Researcher: The target is acetophenone carboxylase, with the sequence MSTRQSRTLIIENGSTCCAECKKAIAPAGTSWKSGAALSRTKVIDIPGSTSSTHPDVEIRHFSCPACGALLDSETALPEDPFLDDILTNK
The starting minibinder is SLREKIIEEKAERMLKLIISFYRMLGVELTEEYKYDYKREPRLYLMAGPGAAMKLYGRWYRVMKRLVDSGSLPEEFLEELKEIFDVN

Predicted starting complex, target first:
């Protein structure tokens, strides 16, 4: 039995899973982004960005560790915690 | 419901603001990113005022850093405040 958590995540057998390949990433209700494959790209390093871009702003990509499907993206400064608990906590 | 319609409108405004934010930095978002960046404000606004302020705080810190460095117009902070009903 599974429940849709987002376009890219389902809850199945008590775990948050990749919807594409069904890989269990984290226990349901916990921080799933800590179990995902994380890639950070500084916006200043993106081709086409300007020299006036703040060097610390980054895009975080969270991908399935098994199949590589992009699960979520967020904009952050390096010290910011992940935005990953809103649905899984309550 | 009226609440859900208001939240969807604010999520759309937030998506447009994020697109404009990245364009100011020279970045054109792809359609996959636009989906994520509309989903984000919709979920946080639906979860209640505490969650909404958490998302507001994240974007405020990001945008304020750039406004202070001269990389982003102050109007971005003003629109952010309007979307999240911050005085």
């Amino acid at each position: 039995m599974s429940t849709r958590q987002s376009r890219t995540l389902i809850i199945e057998n008590g775990s948050t899973c990749c919807a594409e390949c069904k890989k269990a990433i984290a226990p349901a209700g916990t921080s799933w982004k800590s179990g995902a494959a994380l890639s950070r790209t500084k916006v200043i390093d993106i081709p086409g960005s300007t020299s006036s871009t703040h060097p610390d702003v980054e895009i975080r990509h969270f991908s399935c560790p098994a199949c590589g499907a992009l699960l979520d993206s967020e904009t952050a400064l390096p010290e910011d915690p992940f935005l990953d608990d809103i649905l899984t906590n309550k | 419901s009226l609440r859900e319609k208001i939240i969807e409108e604010k999520a759309e405004r937030m998506l447009k603001l994020i697109i404009s934010f990245y364009r100011m930095l020279g970045v054109e978002l792809t359609e996959e990113y636009k989906y994520d960046y509309k989903r984000e404000p919709r979920l946080y606004l639906m979860a209640g005022p505490g969650a909404a302020m958490k998302l507001y705080g994240r974007w405020y810190r990001v945008m304020k850093r750039l406004v202070d460095s001269g990389s982003l117009p102050e109007e971005f902070l003003e629109e952010l405040k309007e979307i999240f009903d911050v005085n």

Modeller: All structures and outcomes here are computed predictions, not measurements, and real binding may differ.

Researcher: Does Y22W/L25H push the binder's affinity up or down?

Modeller: Down, in the prediction. In the binder's first helix, W22 reaches target V43 but lacks the tyrosine's hydrogen bond to target T75, while H25 loses the leucine's contact with target T53. Binder Y37 also loses its bond to the T75 backbone. Either replacement could be responsible, and the starting design remains the baseline.

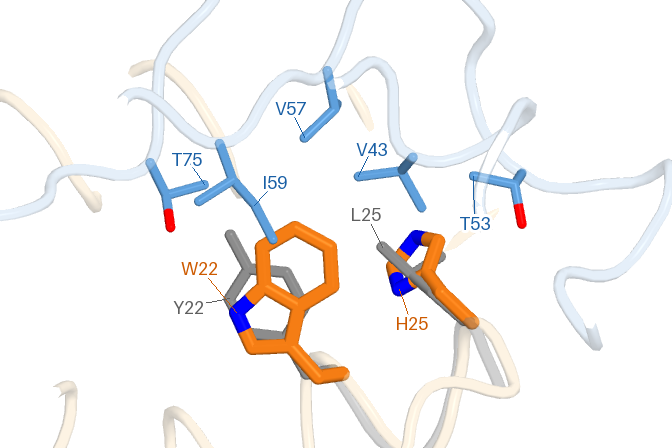
Y22W/L25H near target V43, T53, I59 and T75, with old side chains gray, new ones orange and target residues blue. These views use one predicted model apiece and draw its polar contacts as dashes; the text goes by what most predictions agree on, which may be fewer bonds.

Researcher: After K54I/S69A, does the binder attach better?

Modeller: Yes, it is predicted to, and this becomes the baseline. Both positions are in the third helix. Position 54 only grazes target L83 either way, and A69 loses a faint contact with target H54. Elsewhere, binder Y22, L25 and V27 gain contacts with target V43, T53 and S49 respectively, so the benefit may be indirect.

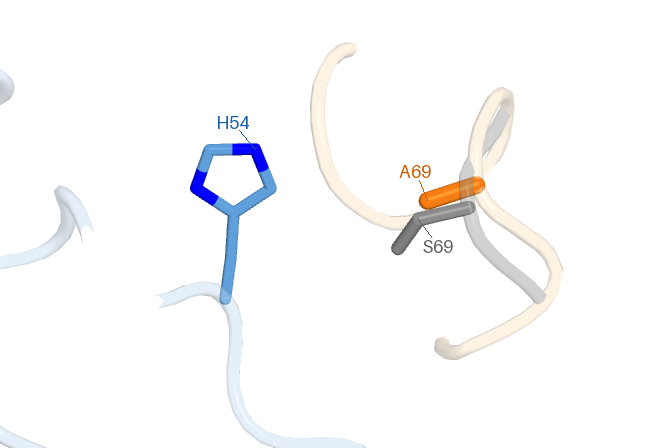
S69A beside target H54.

Researcher: Is L25Q/R61N an improvement on the baseline?

Modeller: No, it is modelled as roughly equal and isn't kept. Binder Q25 still rests against target V43 and T53, and its amide hydrogen-bonds to T53. In the third helix, N61 gives up the arginine's salt bridges to target E79 and D80. Both replacements may be tolerated, or their effects may cancel.

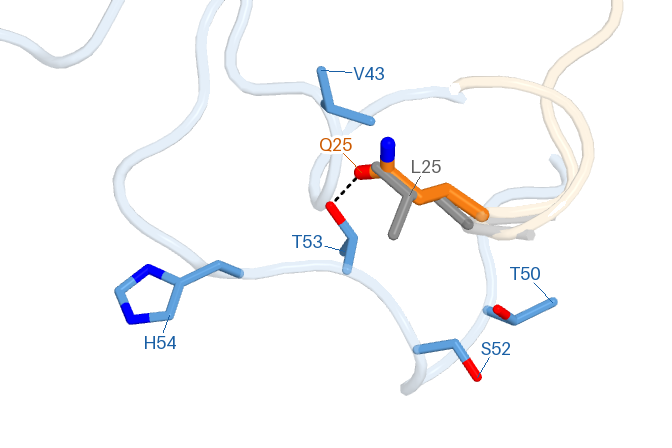
L25Q among target V43, T50 and T53.

Researcher: What's your best estimate: does R39M/E40M strengthen, weaken or preserve binding?

Modeller: It weakens predicted binding. In the binder's second helix, R39 touches target S6 and pairs with target D72 and D85, whereas methionine finds no lasting partner. Position 40 meets target L83 either way. Losing a positive charge near two carboxylates is a plausible cause, though this step doesn't isolate it.

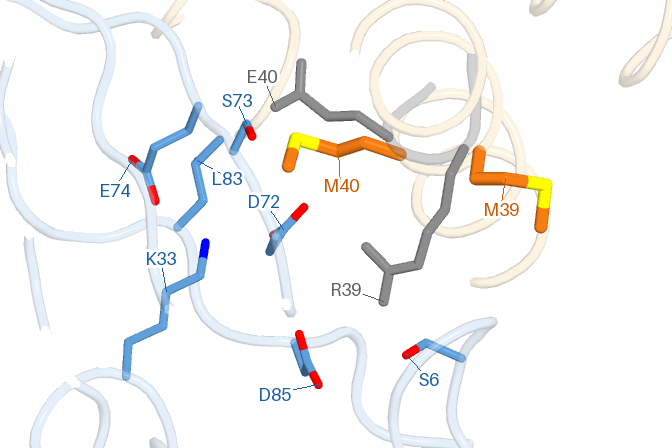
R39M/E40M with target S6, D72, L83 and D85.

Researcher: Is R58L/L66A something I'd regret ordering?

Modeller: Probably; computed binding gets far worse. From the binder's third helix, R58 forms salt bridges with target E74 and D80 and hydrogen bonds to the target backbone at T75 and P81. Leucine can do none of this and retains only contact with target L83. Shortening binder L66 also removes its contact with target H54.

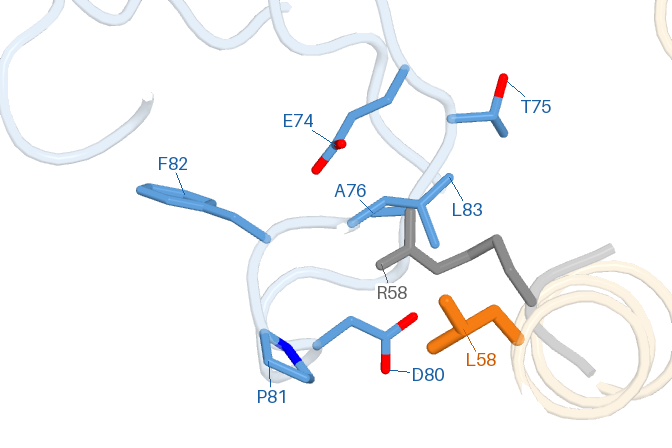
R58L among target E74, T75, D80, P81 and L83.

Researcher: Is Y22T/A47E a stronger or weaker binder than the baseline?

Modeller: Far weaker in the prediction, which cannot place it reliably on the target. Binder Y22 lies against target V43, I59 and T75, and A47, in the second helix, against target L87. Threonine may be too short for the first patch, and glutamate too polar for the second, but there are no dependable new contacts to check.

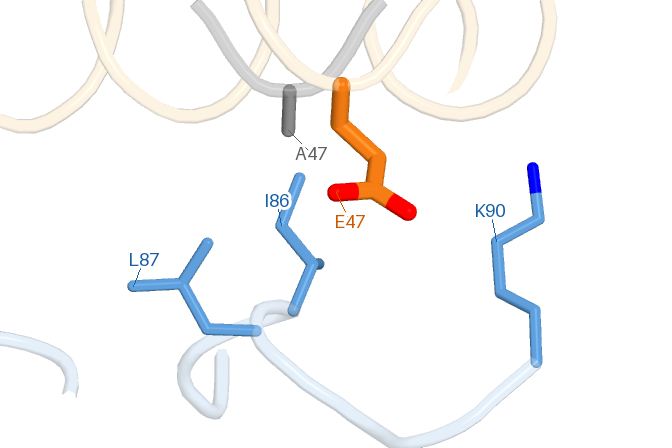
A47E near target I86, L87 and K90.

Researcher: Which way does R61K push affinity?

Modeller: Down, as modelled. The binder's lysine keeps the salt bridge to target D80 and touches target L77, but loses target E79. That loss is an incomplete explanation, since asparagine here, alongside L25Q, loses both bridges with no net penalty.

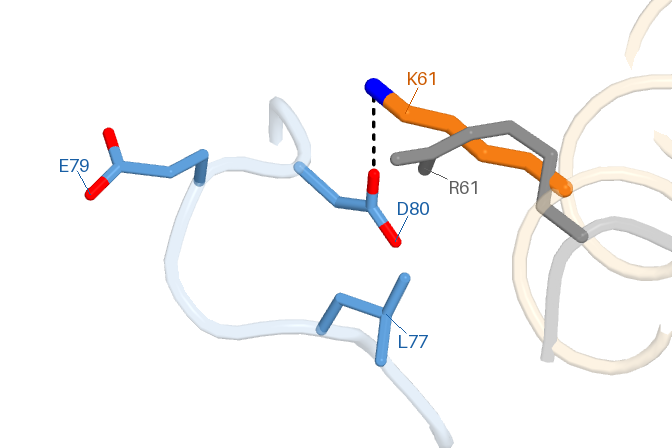
R61K beside target L77, E79 and D80.

Researcher: Does the binder attach better with R58M alone?

Modeller: No, it is expected to attach far less well, and no trustworthy bound arrangement emerges. Methionine is long but lacks the charge and hydrogen-bond donors that engage target E74, D80 and the nearby backbone. This step suggests that the arginine's polar tip is central, despite the positive target R60 close by.

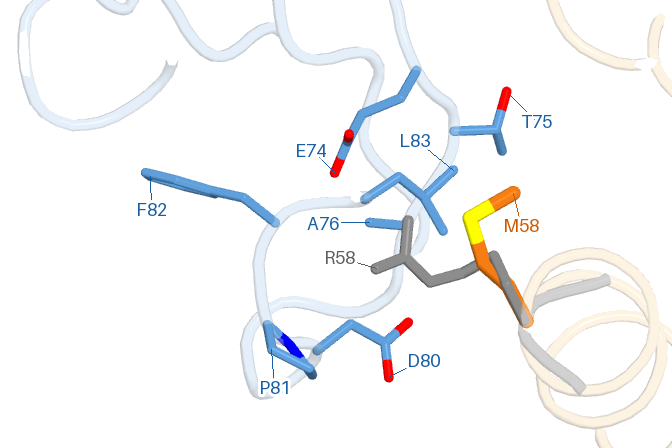
R58M, laid onto the earlier design's pose, with target E74, T75, D80 and P81.

Researcher: Would Y33E improve on the baseline?

Modeller: Yes, it is a predicted improvement and carries forward. In the binder's second helix, Y33 lies against target I59, H61 and S73; glutamate keeps only a hydrogen bond to H61. Binder V62 gains contact with target T75, while binder L25 loses a backbone bond to target T53. These contacts don't clearly explain the gain.

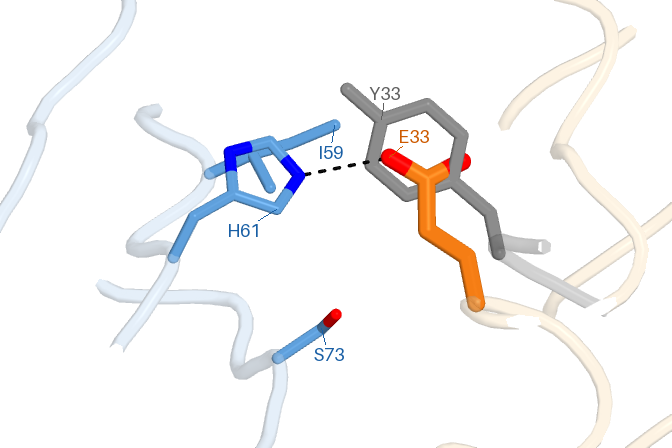
Y33E near target I59, H61 and S73.

Researcher: Do you expect Y37K/E40Q to strengthen, weaken or preserve binding?

Modeller: Strengthen it, by this prediction, so both join the baseline. In the second helix, K37 trades the tyrosine's contacts with target E74 and T75 for hydrogen bonds to the side chain and backbone of target S73. Q40 exchanges contact with target L83 for a hydrogen bond to target D85, and binder D36 gains a salt bridge to target R7. Both replacements make the binder more positive, which may suit this acidic stretch.

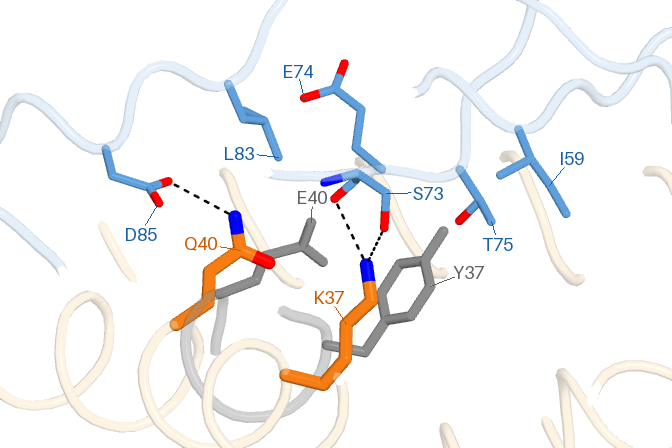
Y37K/E40Q with target S73, E74, T75, L83 and D85.

Researcher: Would I regret ordering Y35L/L55G?

Modeller: Probably; predicted binding is much worse, and the binder sits differently. In its second helix, L35 loses the tyrosine's contact with target R7. In its third, L55 only brushes target L83, and glycine makes no stable contact. Glycine might also destabilize the helix, but the two effects can't be separated.

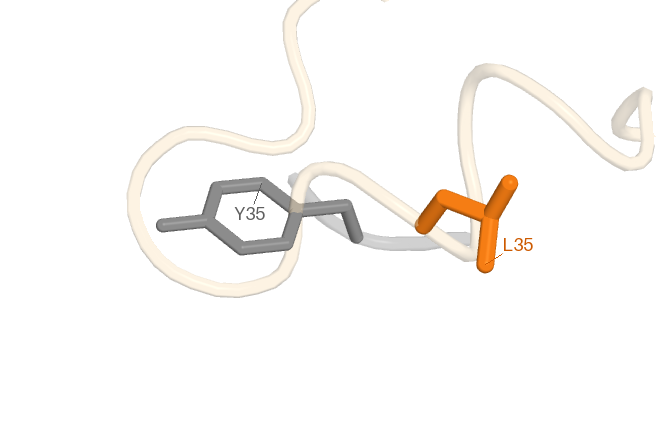
Y35L, with the old binder laid onto the new pose and no target residue near enough to draw.

Researcher: Is R58K/S71A stronger or weaker than the baseline?

Modeller: Much weaker, as computed. Binder K58 still reaches target L83 and the T75 backbone, but loses both salt bridges and the bond to target P81. In a binder loop, A71 loses the serine's hydrogen bond to target S51. Charge alone seems insufficient at 58, where arginine's branched tip can hold several partners, although S71A may contribute.

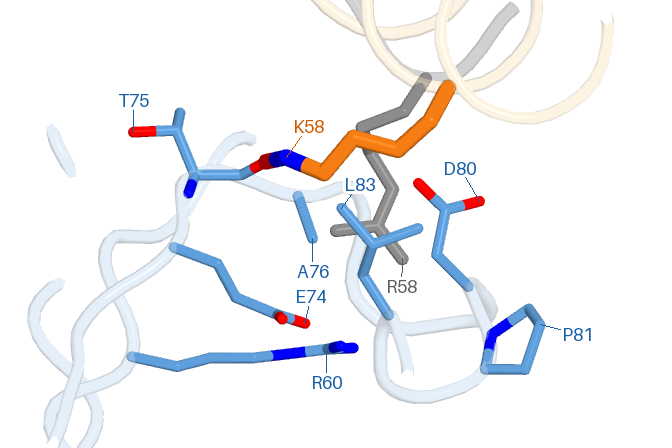
R58K among target E74, T75, D80, P81 and L83.

Researcher: Does V62I move affinity up or down?

Modeller: Down, according to the prediction. In the binder's third helix, V62 nestles against target V57, T75 and A76. Isoleucine is larger yet loses V57, and binder Y44 loses its hold on target D85 and L87. The extra bulk may disturb a close fit.

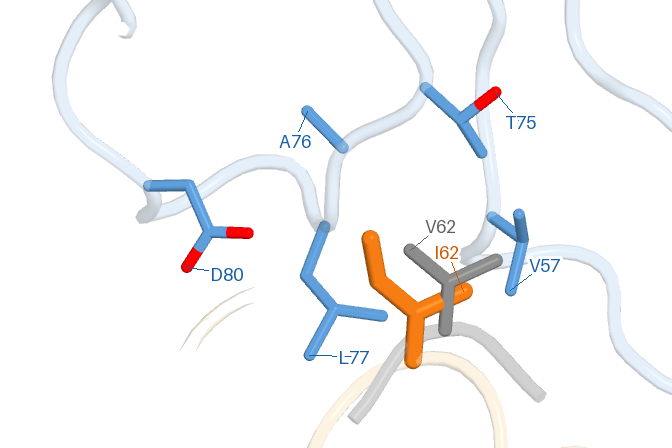
V62I against target V57, T75 and A76.

Researcher: After R65L, does the binder hold on better?

Modeller: No, less well in the model. Binder R65, in the third helix, pairs with target D56 while lying along target V57 and L77. Leucine touches target H54 and L77 but cannot form the salt bridge, which probably accounts for some of the loss.

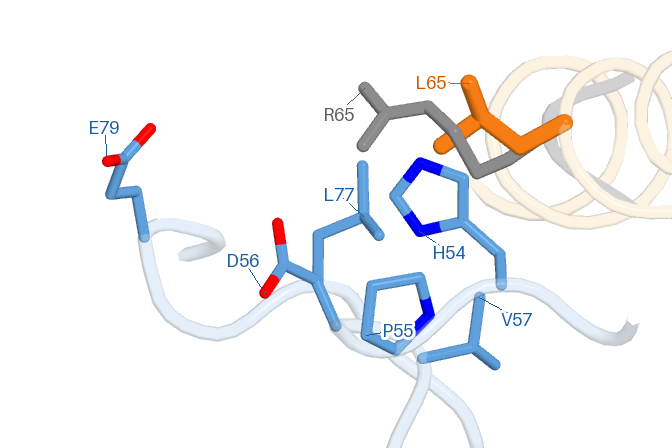
R65L near target H54, D56, V57 and L77.

Researcher: Is A51V/L66I an improvement?

Modeller: No, a predicted setback. In the binder's third helix, V51 makes fuller contact with target L87, and I66 keeps target V57 while swapping P55 for H54. Binder Q40 and Y44 both lose hydrogen bonds to target D85, which may outweigh the added nonpolar contact.

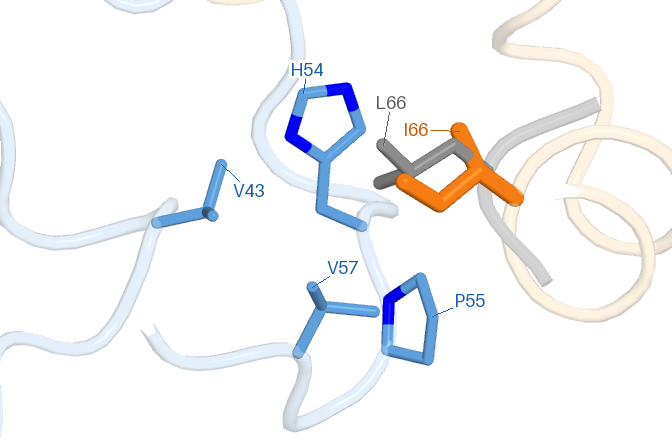
L66I beside target H54, P55 and V57.

Researcher: Does K37Q/Y44L strengthen, weaken or preserve binding?

Modeller: It greatly weakens modelled binding, and the binder shifts. Its Q37 bonds to target T75 instead of S73. In the second helix, L44 only skims target L83 and D84, whereas tyrosine rests on target D85 and L87 and hydrogen-bonds to D85. Either loss could matter.

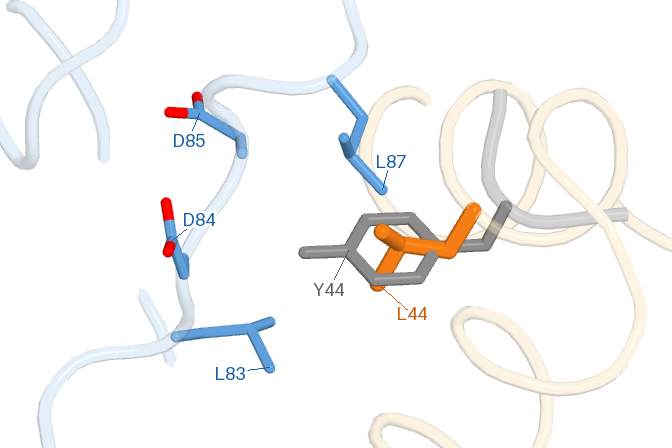
Y44L with target L83, D84, D85 and L87.

Researcher: Which design comes out best overall?

Modeller: The one carrying Y33E/Y37K/E40Q/K54I/S69A, predicted to bind far better than the start, with a confidently modelled interface. Its sequence is SLREKIIEEKAERMLKLIISFYRMLGVELTEEEKYDKKRQPRLYLMAGPGAAMILYGRWYRVMKRLVDAGSLPEEFLEELKEIFDVN

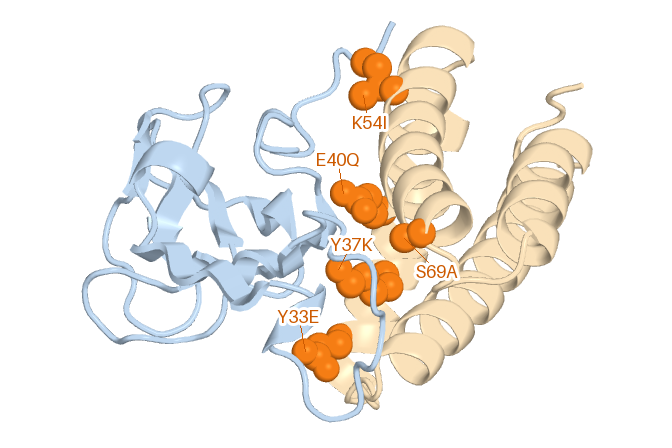
The final complex, with the target pale blue, the binder pale orange and side chains that differ from the start as orange spheres.

Researcher: What does this target want from a binder?

Modeller: The predictions most clearly favor arginine at binder position 58, engaging target E74, D80 and the nearby backbone. In the same helix, they prefer valine to isoleucine at 62, arginine to leucine at 65 beside target D56, and arginine to lysine at 61. In the second helix, glutamate beats tyrosine at 33.

Paired replacements give less certain support to binder Y22 on target I59 and T75, K37 at target S73, R39 near target S6, and the hydrogen-bonding Q40 and Y44 at target D85. I54 and A69 help as a pair, for unclear reasons.

The predictions disfavor swapping the interface arginines for nonpolar side chains, adding bulk at 62, and the pairs that shrink the tyrosines at 22, 35 or 44.